# A nanobody against a Bacteroides RelE/ParE family toxin

The target was a RelE/ParE family toxin from a Bacteroides type II toxin-antitoxin system. Its site combined a largely hydrophobic helical face with a short stretch of strand. All structures and binding changes here were computed, and none was measured in the lab.

Target sequence: MDALKVKWNKSAFRLFVQIVNWYSCNVGQKAAINVTQDFFNAIHHISLHPAIGMFDKKRSTSTKIYRSFLIHPKYRLIYRQTKTTIRIVDIVCNQMNPSL

Starting nanobody: QVQLQESGGGLVQPGGSLRLSCAASGFTITDYLMYWVRQAPEKGLEWVSTIIVAVNITYYKDSVKGRFTVSRDNAKNTLYLQMNSLKPEDAAQYYCARGEFTDFDFDYRGQGTQVTVSS

Here is the predicted structure of the unmutated complex.
Amino acid sequence: MDALKVKWNKSAFRLFVQIVNWYSCNVGQKAAINVTQDFFNAIHHISLHPAIGMFDKKRSTSTKIYRSFLIHPKYRLIYRQTKTTIRIVDIVCNQMNPSL
Amino acid sequence: QVQLQESGGGLVQPGGSLRLSCAASGFTITDYLMYWVRQAPEKGLEWVSTIIVAVNITYYKDSVKGRFTVSRDNAKNTLYLQMNSLKPEDAAQYYCARGEFTDFDFDYRGQGTQVTVSS
Repeated sequence: MDALKVKWNKSAFRLFVQIVNWYSCNVGQKAAINVTQDFFNAIHHISLHPAIGMFDKKRSTSTKIYRSFLIHPKYRLIYRQTKTTIRIVDIVCNQMNPSL
Repeated sequence: QVQLQESGGGLVQPGGSLRLSCAASGFTITDYLMYWVRQAPEKGLEWVSTIIVAVNITYYKDSVKGRFTVSRDNAKNTLYLQMNSLKPEDAAQYYCARGEFTDFDFDYRGQGTQVTVSS
């Protein structure tokens, strides 16, 4: 089973870069590498099995189905599937614990 | 207009070194994931490395790890690939690419630069 192609909305990608930069500046280079690998692993998993994310009822419409996937410990990757791609549309984080 | 221009390829003996350059224009490389990929004759594109330019974090294909090093000069909007200990299997057309993420679905790539390793 071939993985679907992955595309990012520009705003979601910029948020990903901001997250990685935050770890690099505030925790350390190793932490930034680890969080990057967590995102890459999650996206790869979704690209193989698009239905594994939780249905996002608030974002979804009759024509566009959105899902979220938890990236432990505090990020949710928001995506939708098209016929040929996974589109990363947002990243949501736990505002109650921003330092971690 | 987005453009990528690779240079620095050539002919080397096994064990030799080359440094490739990728000059980017029409966009700022720090805003993107950037890639080095390669293609041997009659083969598909092969991923070589990924860099998150803004934070200078790099990731390598296992077979090139320890021999290849990606670097960047943000002021020149340029990527580099230092290739050491070259092997015949490294011979390929090398491209830098701007892409959104994994699985080789790149928005843009240059014309490439040829690396030839003679036996």

Numbering runs sequentially along each chain, without an antibody scheme, and residues are the binder's unless marked as the target's. Initially, CDR1 Leu33 lay against target Phe13, CDR2 covered the helices with Ile52, Val55 and Ile57, and CDR3 met the strand through Glu100, Phe101 and Asp105.

## CDR2 and its neighbours on the helical face

In terms of predicted binding, p.Val55Trp/p.Glu100Met was a step backward from the starting design. Val55 had rested on target Asn21, and Glu100 had made a backbone hydrogen bond to target Trp8. The variant could not be placed reliably, so added bulk and lost charge both remained possible causes.

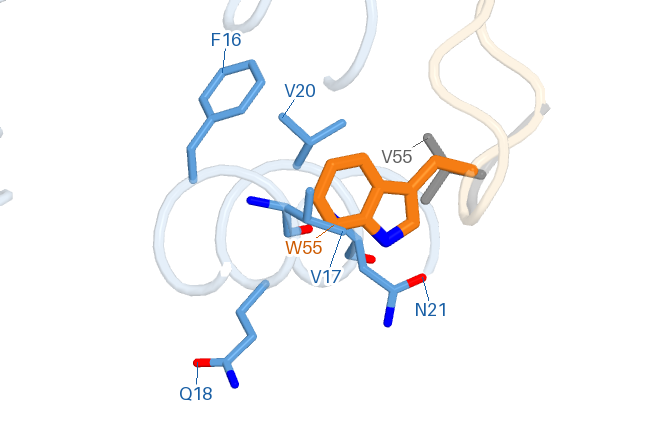
The p.Val55Trp change, laid onto the earlier pose near target Phe16, Val17, Gln18, Val20 and Asn21, with the old side chain gray, the new one orange and target residues blue. Here and below, any dashes link polar atoms that lie close in one sampled model; only those that persist from model to model count as bonds in the text.

In the presence of p.Tyr32Ser, modelled binding appeared unaffected. Both side chains only grazed target Phe13, suggesting that this CDR1 ring contributed little. The pose shifted and Thr102 reached target Val6, but the change was not kept.

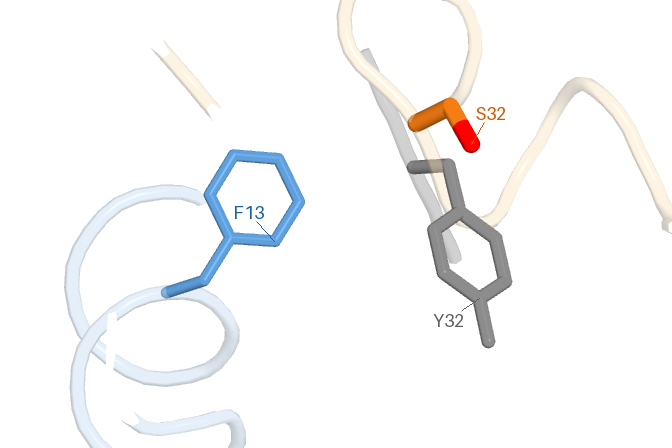
The p.Tyr32Ser change beside target Phe13.

Introduced into CDR2, p.Ile52Met/p.Ile57Lys compromised the predicted affinity. Ile52 had contacted target Phe16 and Thr36, and Ile57 target Ala32 and Ile33. No dependable pose emerged; flexible side chains, one of them charged, may have suited this mostly apolar patch less well.

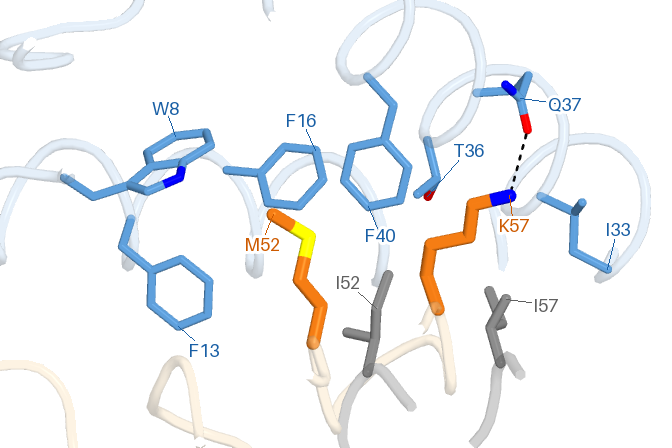
The p.Ile52Met/p.Ile57Lys changes with target Trp8, Phe13, Phe16, Ile33, Thr36, Gln37 and Phe40.

As for the p.Tyr59Phe variant, it was predicted to bind far better, and it became the working design. Tyr59 in CDR2 had merely brushed target Gln37, whereas Phe59 settled against target Ile33, Thr36, Gln37 and Phe40. Removing the hydroxyl probably let the ring lie there without the cost of burying a polar group.

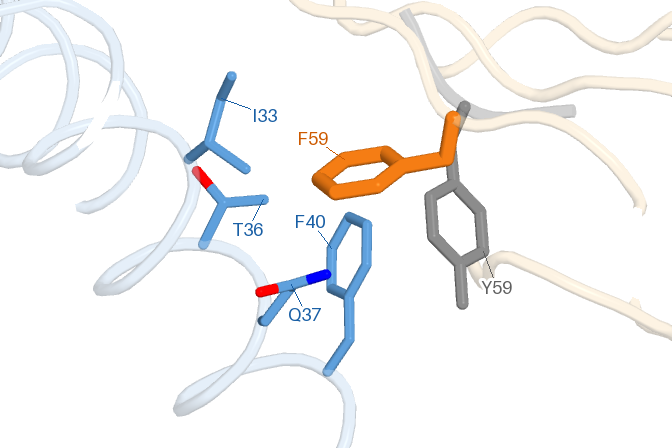
The p.Tyr59Phe change with target Ile33, Thr36, Gln37 and Phe40.

For computed binding, p.Ala54Lys/p.Phe59Trp was a large step backward. Ala54 had lightly touched target Val17, and Phe59 had occupied the patch just described. Either larger residue might have crowded the helices, but no reliable pose was available to show it.

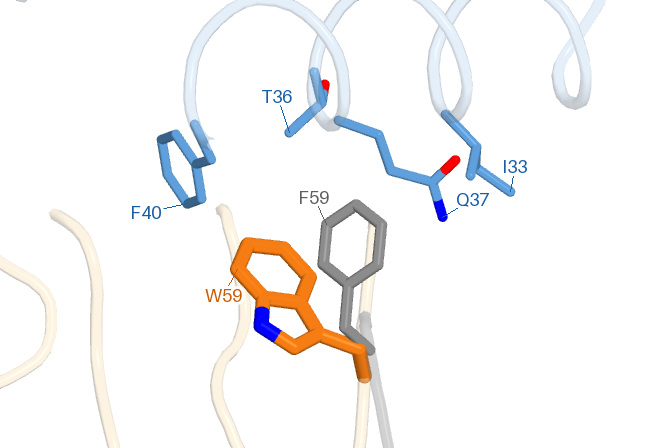
The p.Phe59Trp change with target Ile33, Thr36, Gln37 and Phe40.

## Across the three loops

With p.Asp31Met/p.Thr102Trp, predicted binding appeared greatly diminished. CDR1 position 31 still only skimmed target Phe13, while Trp102 in CDR3 reached target Phe40, where threonine had lacked a stable partner. These contacts did not explain the loss.

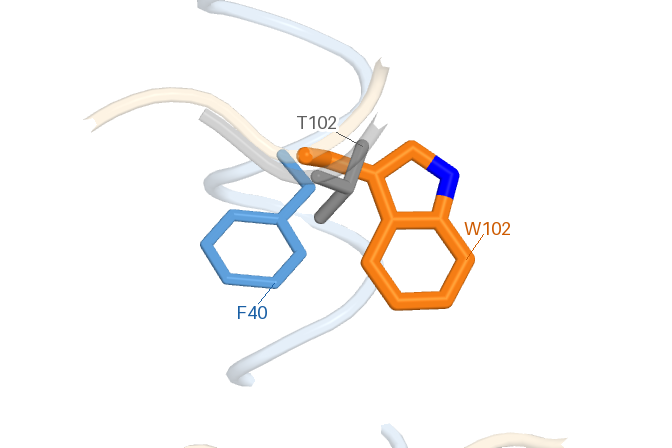
The p.Thr102Trp change beside target Phe40.

Introducing p.Val55Asn/p.Glu100Leu severely compromised the expected affinity. In the working design, Val55 met target Asn21, while Glu100 lay along target Lys7 and hydrogen-bonded with target Trp8. The variant had no trustworthy pose. Losing a carboxylate beside lysine was a plausible cost, as was making position 55 polar.

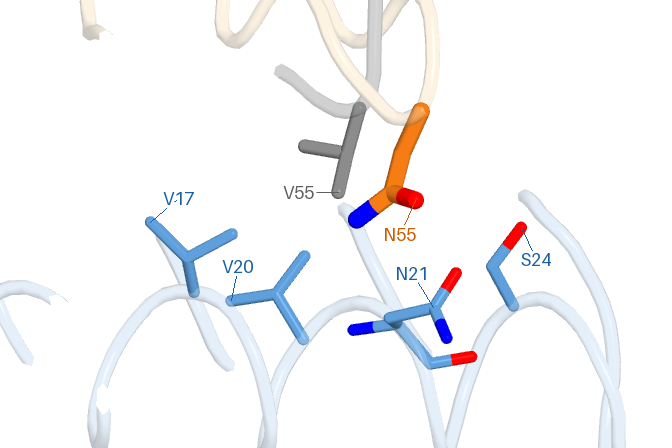
The p.Val55Asn change with target Val17, Val20, Asn21 and Ser24.

The p.Ile57Gln variant was predicted to bind worse. Ile57 had leaned on target Ala32; glutamine hydrogen-bonded to that residue's backbone and to target Thr36, and fitted against target Ile33 and Thr36. Asp105 also gained a salt bridge to target Lys5. The richer contacts did not account for the result, though stripping water from an amide can cost more than its new bonds repay.

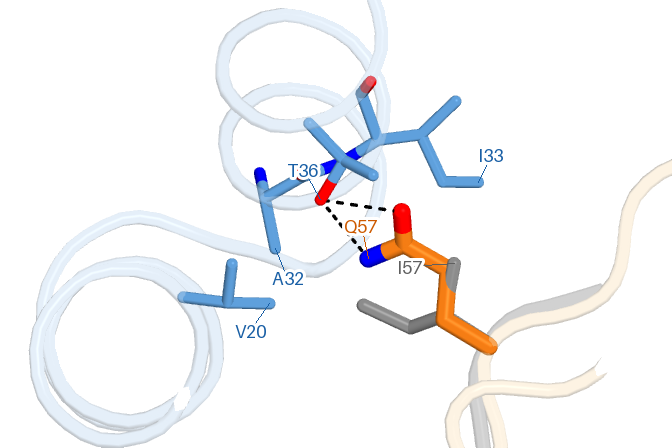
The p.Ile57Gln change with target Val20, Ala32, Ile33 and Thr36.

In terms of modelled binding, p.Phe101Ala was neither a gain nor a loss, and it was not kept. The CDR3 ring had spanned target Val6, Phe40, Ile43 and His44, whereas alanine scarcely reached Val6. Despite its broad footprint, the ring seemed dispensable.

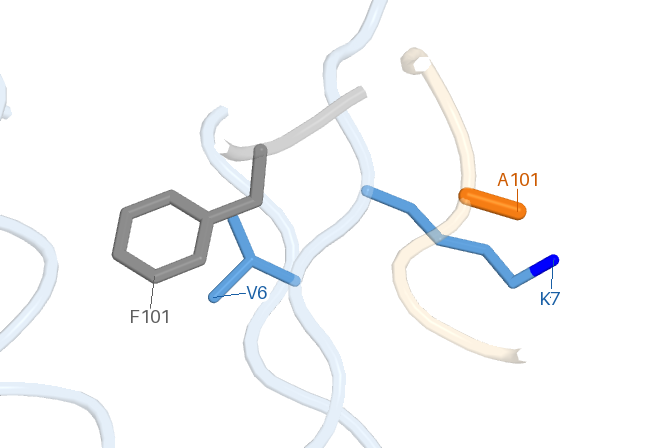
The p.Phe101Ala change near target Val6 and Lys7, with the old binder laid onto the new pose.

In the presence of p.Thr28Ser/p.Thr30Phe/p.Leu33Phe/p.Ile57Gln, predicted binding appeared enhanced, and all four changes were carried forward. In CDR1, position 28 stayed without a steady contact, Phe30 newly grazed target Phe13, and Phe33 took over leucine's contacts with target Phe13 and Phe40. Gln57 again bonded to target Ala32 and Thr36.

Nearby, Ala54 and Val55 gained packing against target Val17, and Ala54 made a backbone hydrogen bond to target Asn21, while Ile52 left target Phe16 and Val55 left target Asn21. Since glutamine alone had been unfavorable, the CDR1 changes presumably offset its cost or altered its setting, but none could be credited individually.

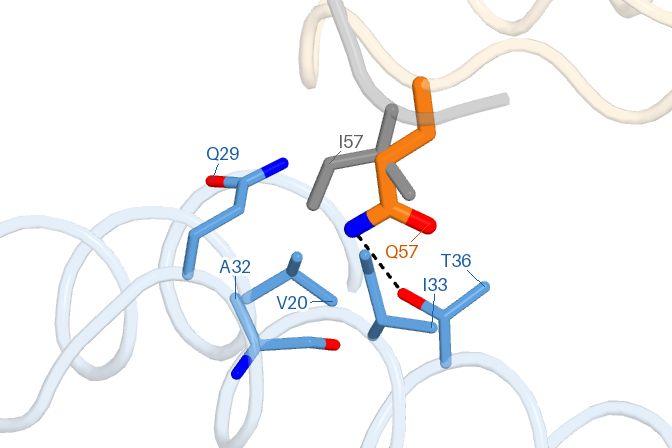
The p.Ile57Gln change with target Val20, Gln29, Ala32, Ile33 and Thr36.

## The strand and the adjoining helices

For predicted binding, p.Glu100Asp/p.Phe101Gly/p.Asp103Glu/p.Phe104Gly was a large step back from the new working design. Glu100 had formed a salt bridge with target Lys7 and hydrogen bonds with target Trp8, Phe101 had bridged strand and helix, and Asp103 had bonded to target His44. Phe104 had no lasting contact. The variant could not be positioned with confidence; a shorter acid at 100 or a glycine-loosened CDR3 might have been responsible.

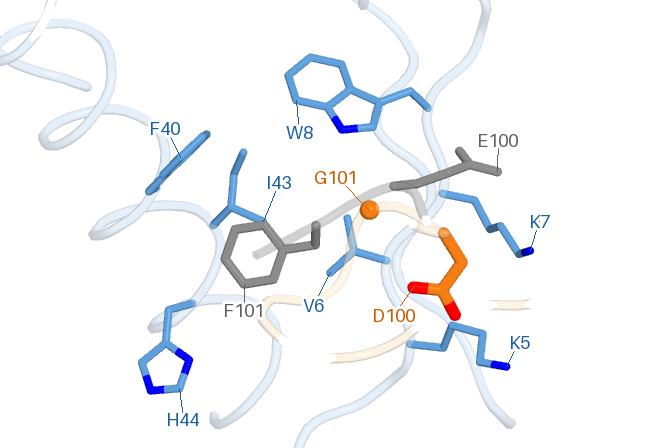
The p.Glu100Asp/p.Phe101Gly changes, laid onto the earlier pose near target Lys5, Val6, Lys7, Trp8, Phe40, Ile43 and His44.

Introduced together, p.Ser28Thr/p.Gln57Ile/p.Phe59Tyr/p.Phe101Tyr lowered the computed affinity. Position 28 remained unengaged, and Ile57 kept glutamine's packing without its hydrogen bonds. Tyr59 rested on target Phe40, where Phe59 had by then made only light contact. Tyr101 retained target Val6 and Ile43 and bonded to the backbone of target Phe40 and His44. Elsewhere, Ala54, Asp105 and Asp107 lost polar links to target Asn21, Val6 and Lys7, respectively, which may have outweighed the additions.

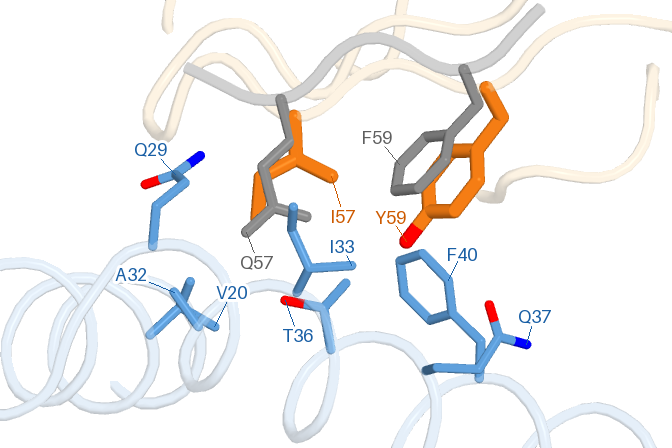
The p.Gln57Ile/p.Phe59Tyr changes with target Val20, Gln29, Ala32, Ile33, Thr36, Gln37 and Phe40.

As for p.Phe33Val/p.Ala54Tyr/p.Gln57Tyr/p.Phe59Ile, that design was expected to bind far worse. It removed both rings facing target Phe40, and put bulky tyrosines where Ala54 had met target Val17 and Asn21 and Gln57 had bonded to target Ala32 and Thr36. A poorer shape match seemed likely, though no credible pose confirmed it.

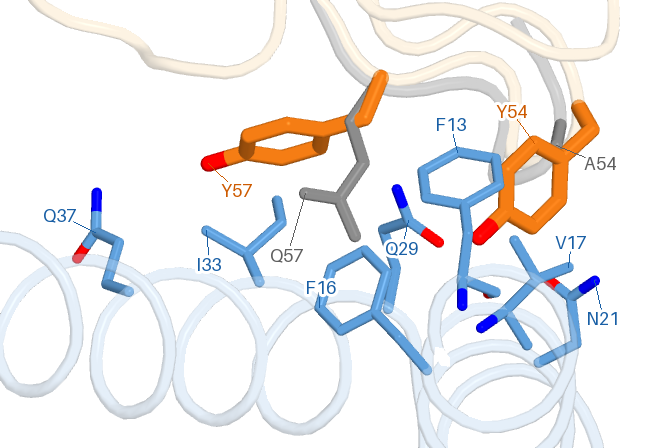
The p.Ala54Tyr/p.Gln57Tyr changes, laid onto the earlier pose near target Phe13, Phe16, Val17, Asn21, Gln29, Ile33 and Gln37.

In terms of modelled binding, p.Ser28Thr/p.Gln57Ile/p.Phe101Gly/p.Thr102Leu was a major setback. Position 28 still had no partner, Ile57 packed without hydrogen bonds, Gly101 gave up the ring's contacts, and Leu102 met target Phe40 as threonine had in this background. The pose shifted. Ile52 regained target Phe16, but Glu100 lost its salt bridge to target Lys7, and Ala54 and Asp105 their bonds to target Asn21 and Val6. Weaker polar anchoring may again have mattered.

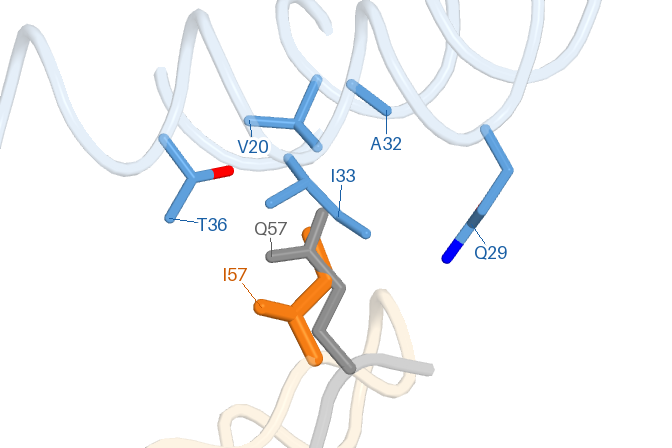
The p.Gln57Ile change with target Val20, Gln29, Ala32, Ile33 and Thr36.

## The CDR3 turn and the rim of the site

With p.Asp103Lys, predicted binding appeared enhanced, and the change joined the working design. Asp103 had hydrogen-bonded to target His44, while lysine found no consistent partner, so direct contacts did not explain the gain. Reduced repulsion within the acidic CDR3 was one possibility.

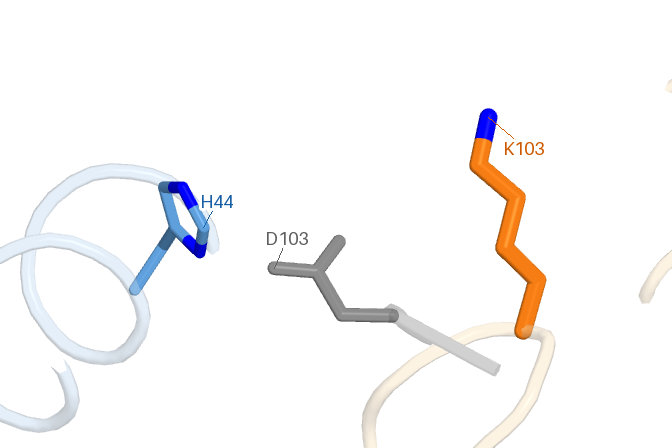
The p.Asp103Lys change beside target His44.

Introduced into CDR3, p.Phe101Gly/p.Thr102Pro improved the predicted affinity, and both changes were kept. Glycine retained only a glancing contact with target Val6, but proline, replacing a threonine that was now unengaged, took over the ring's packing against target Phe40 and Ile43. Phe33 gained target Phe16, and Phe59 closed onto target Ile33 and Thr36. Gly101 had also appeared in two much poorer designs, so the pairing may have mattered, with glycine permitting a turn that proline stiffened.

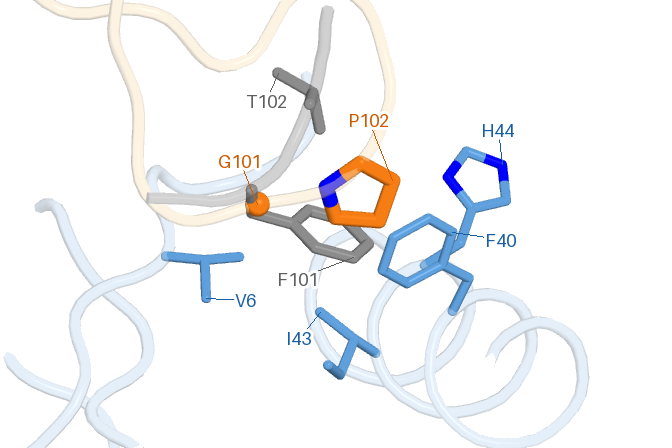
The p.Phe101Gly/p.Thr102Pro changes with target Val6, Phe40, Ile43 and His44.

The p.Asp31Leu variant was predicted to bind far worse. Both side chains only brushed target Phe13, yet Phe33 lost target Phe16 and Phe59 lost target Ile33. Together with the earlier methionine design, this suggested that aspartate supported the interface indirectly, perhaps through CDR1's shape or charge.

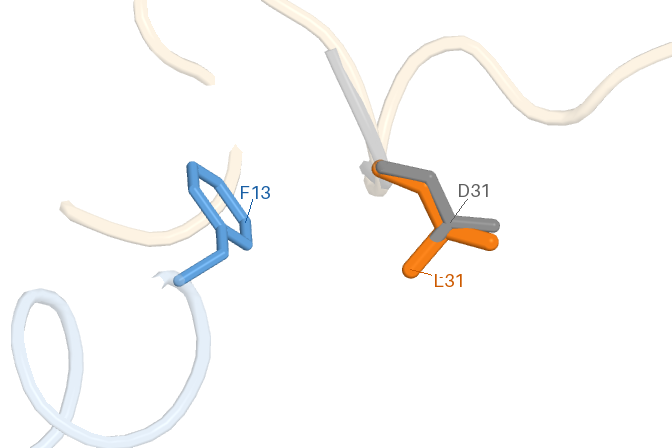
The p.Asp31Leu change beside target Phe13.

For computed binding, p.Asn56Asp was neither a gain nor a loss, and it was not retained. Amide and acid alike hardly reached target Gln29, consistent with a peripheral CDR2 position.

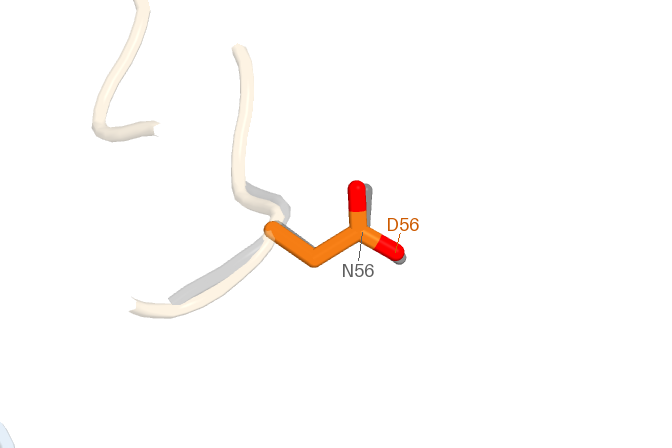
The p.Asn56Asp change, with no target residue close enough to draw.

## The interface as a whole

The best design carried p.Thr28Ser/p.Thr30Phe/p.Leu33Phe/p.Ile57Gln/p.Tyr59Phe/p.Phe101Gly/p.Thr102Pro/p.Asp103Lys. It had a confidently modelled interface and was predicted to bind far better than the start.

Final nanobody: QVQLQESGGGLVQPGGSLRLSCAASGFSIFDYFMYWVRQAPEKGLEWVSTIIVAVNQTFYKDSVKGRFTVSRDNAKNTLYLQMNSLKPEDAAQYYCARGEGPKFDFDYRGQGTQVTVSS

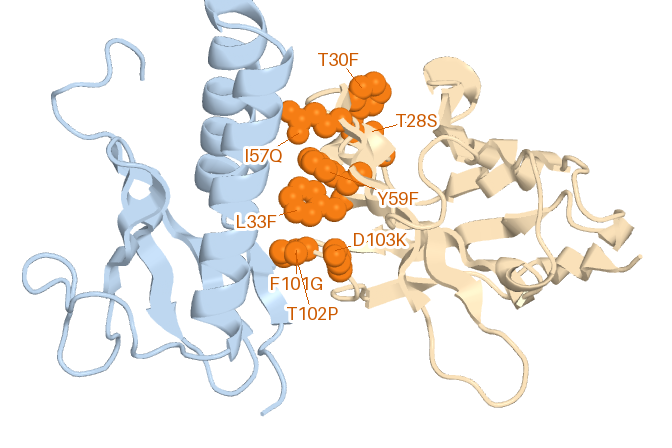
The whole final complex, with the target pale blue, the binder pale orange and side chains that differ from the start as orange spheres.

On the helices, the predictions favored closely fitting apolar side chains: Phe33 against target Phe13, Phe16 and Phe40, and Phe59, the clearest single gain, against target Ile33, Thr36, Gln37 and Phe40. Ile52, Ala54 and Val55 completed that surface. Gln57 added hydrogen bonds, but was favored only alongside the CDR1 changes.

At the strand, the favored design kept its acids, with Glu100 and Asp107 paired to target Lys7 and Asp105 to target Lys5, supported by backbone hydrogen bonds from Glu100 and Phe106. In the intervening turn, the predictions preferred Gly101 with Pro102, and lysine over aspartate at 103.

They argued against a hydrophobic replacement for Asp31 and a hydroxyl on the ring at 59. Less certainly, because the changes came in groups, they also disfavored bulkier CDR2 residues, large side chains at 102 and replacing Glu100.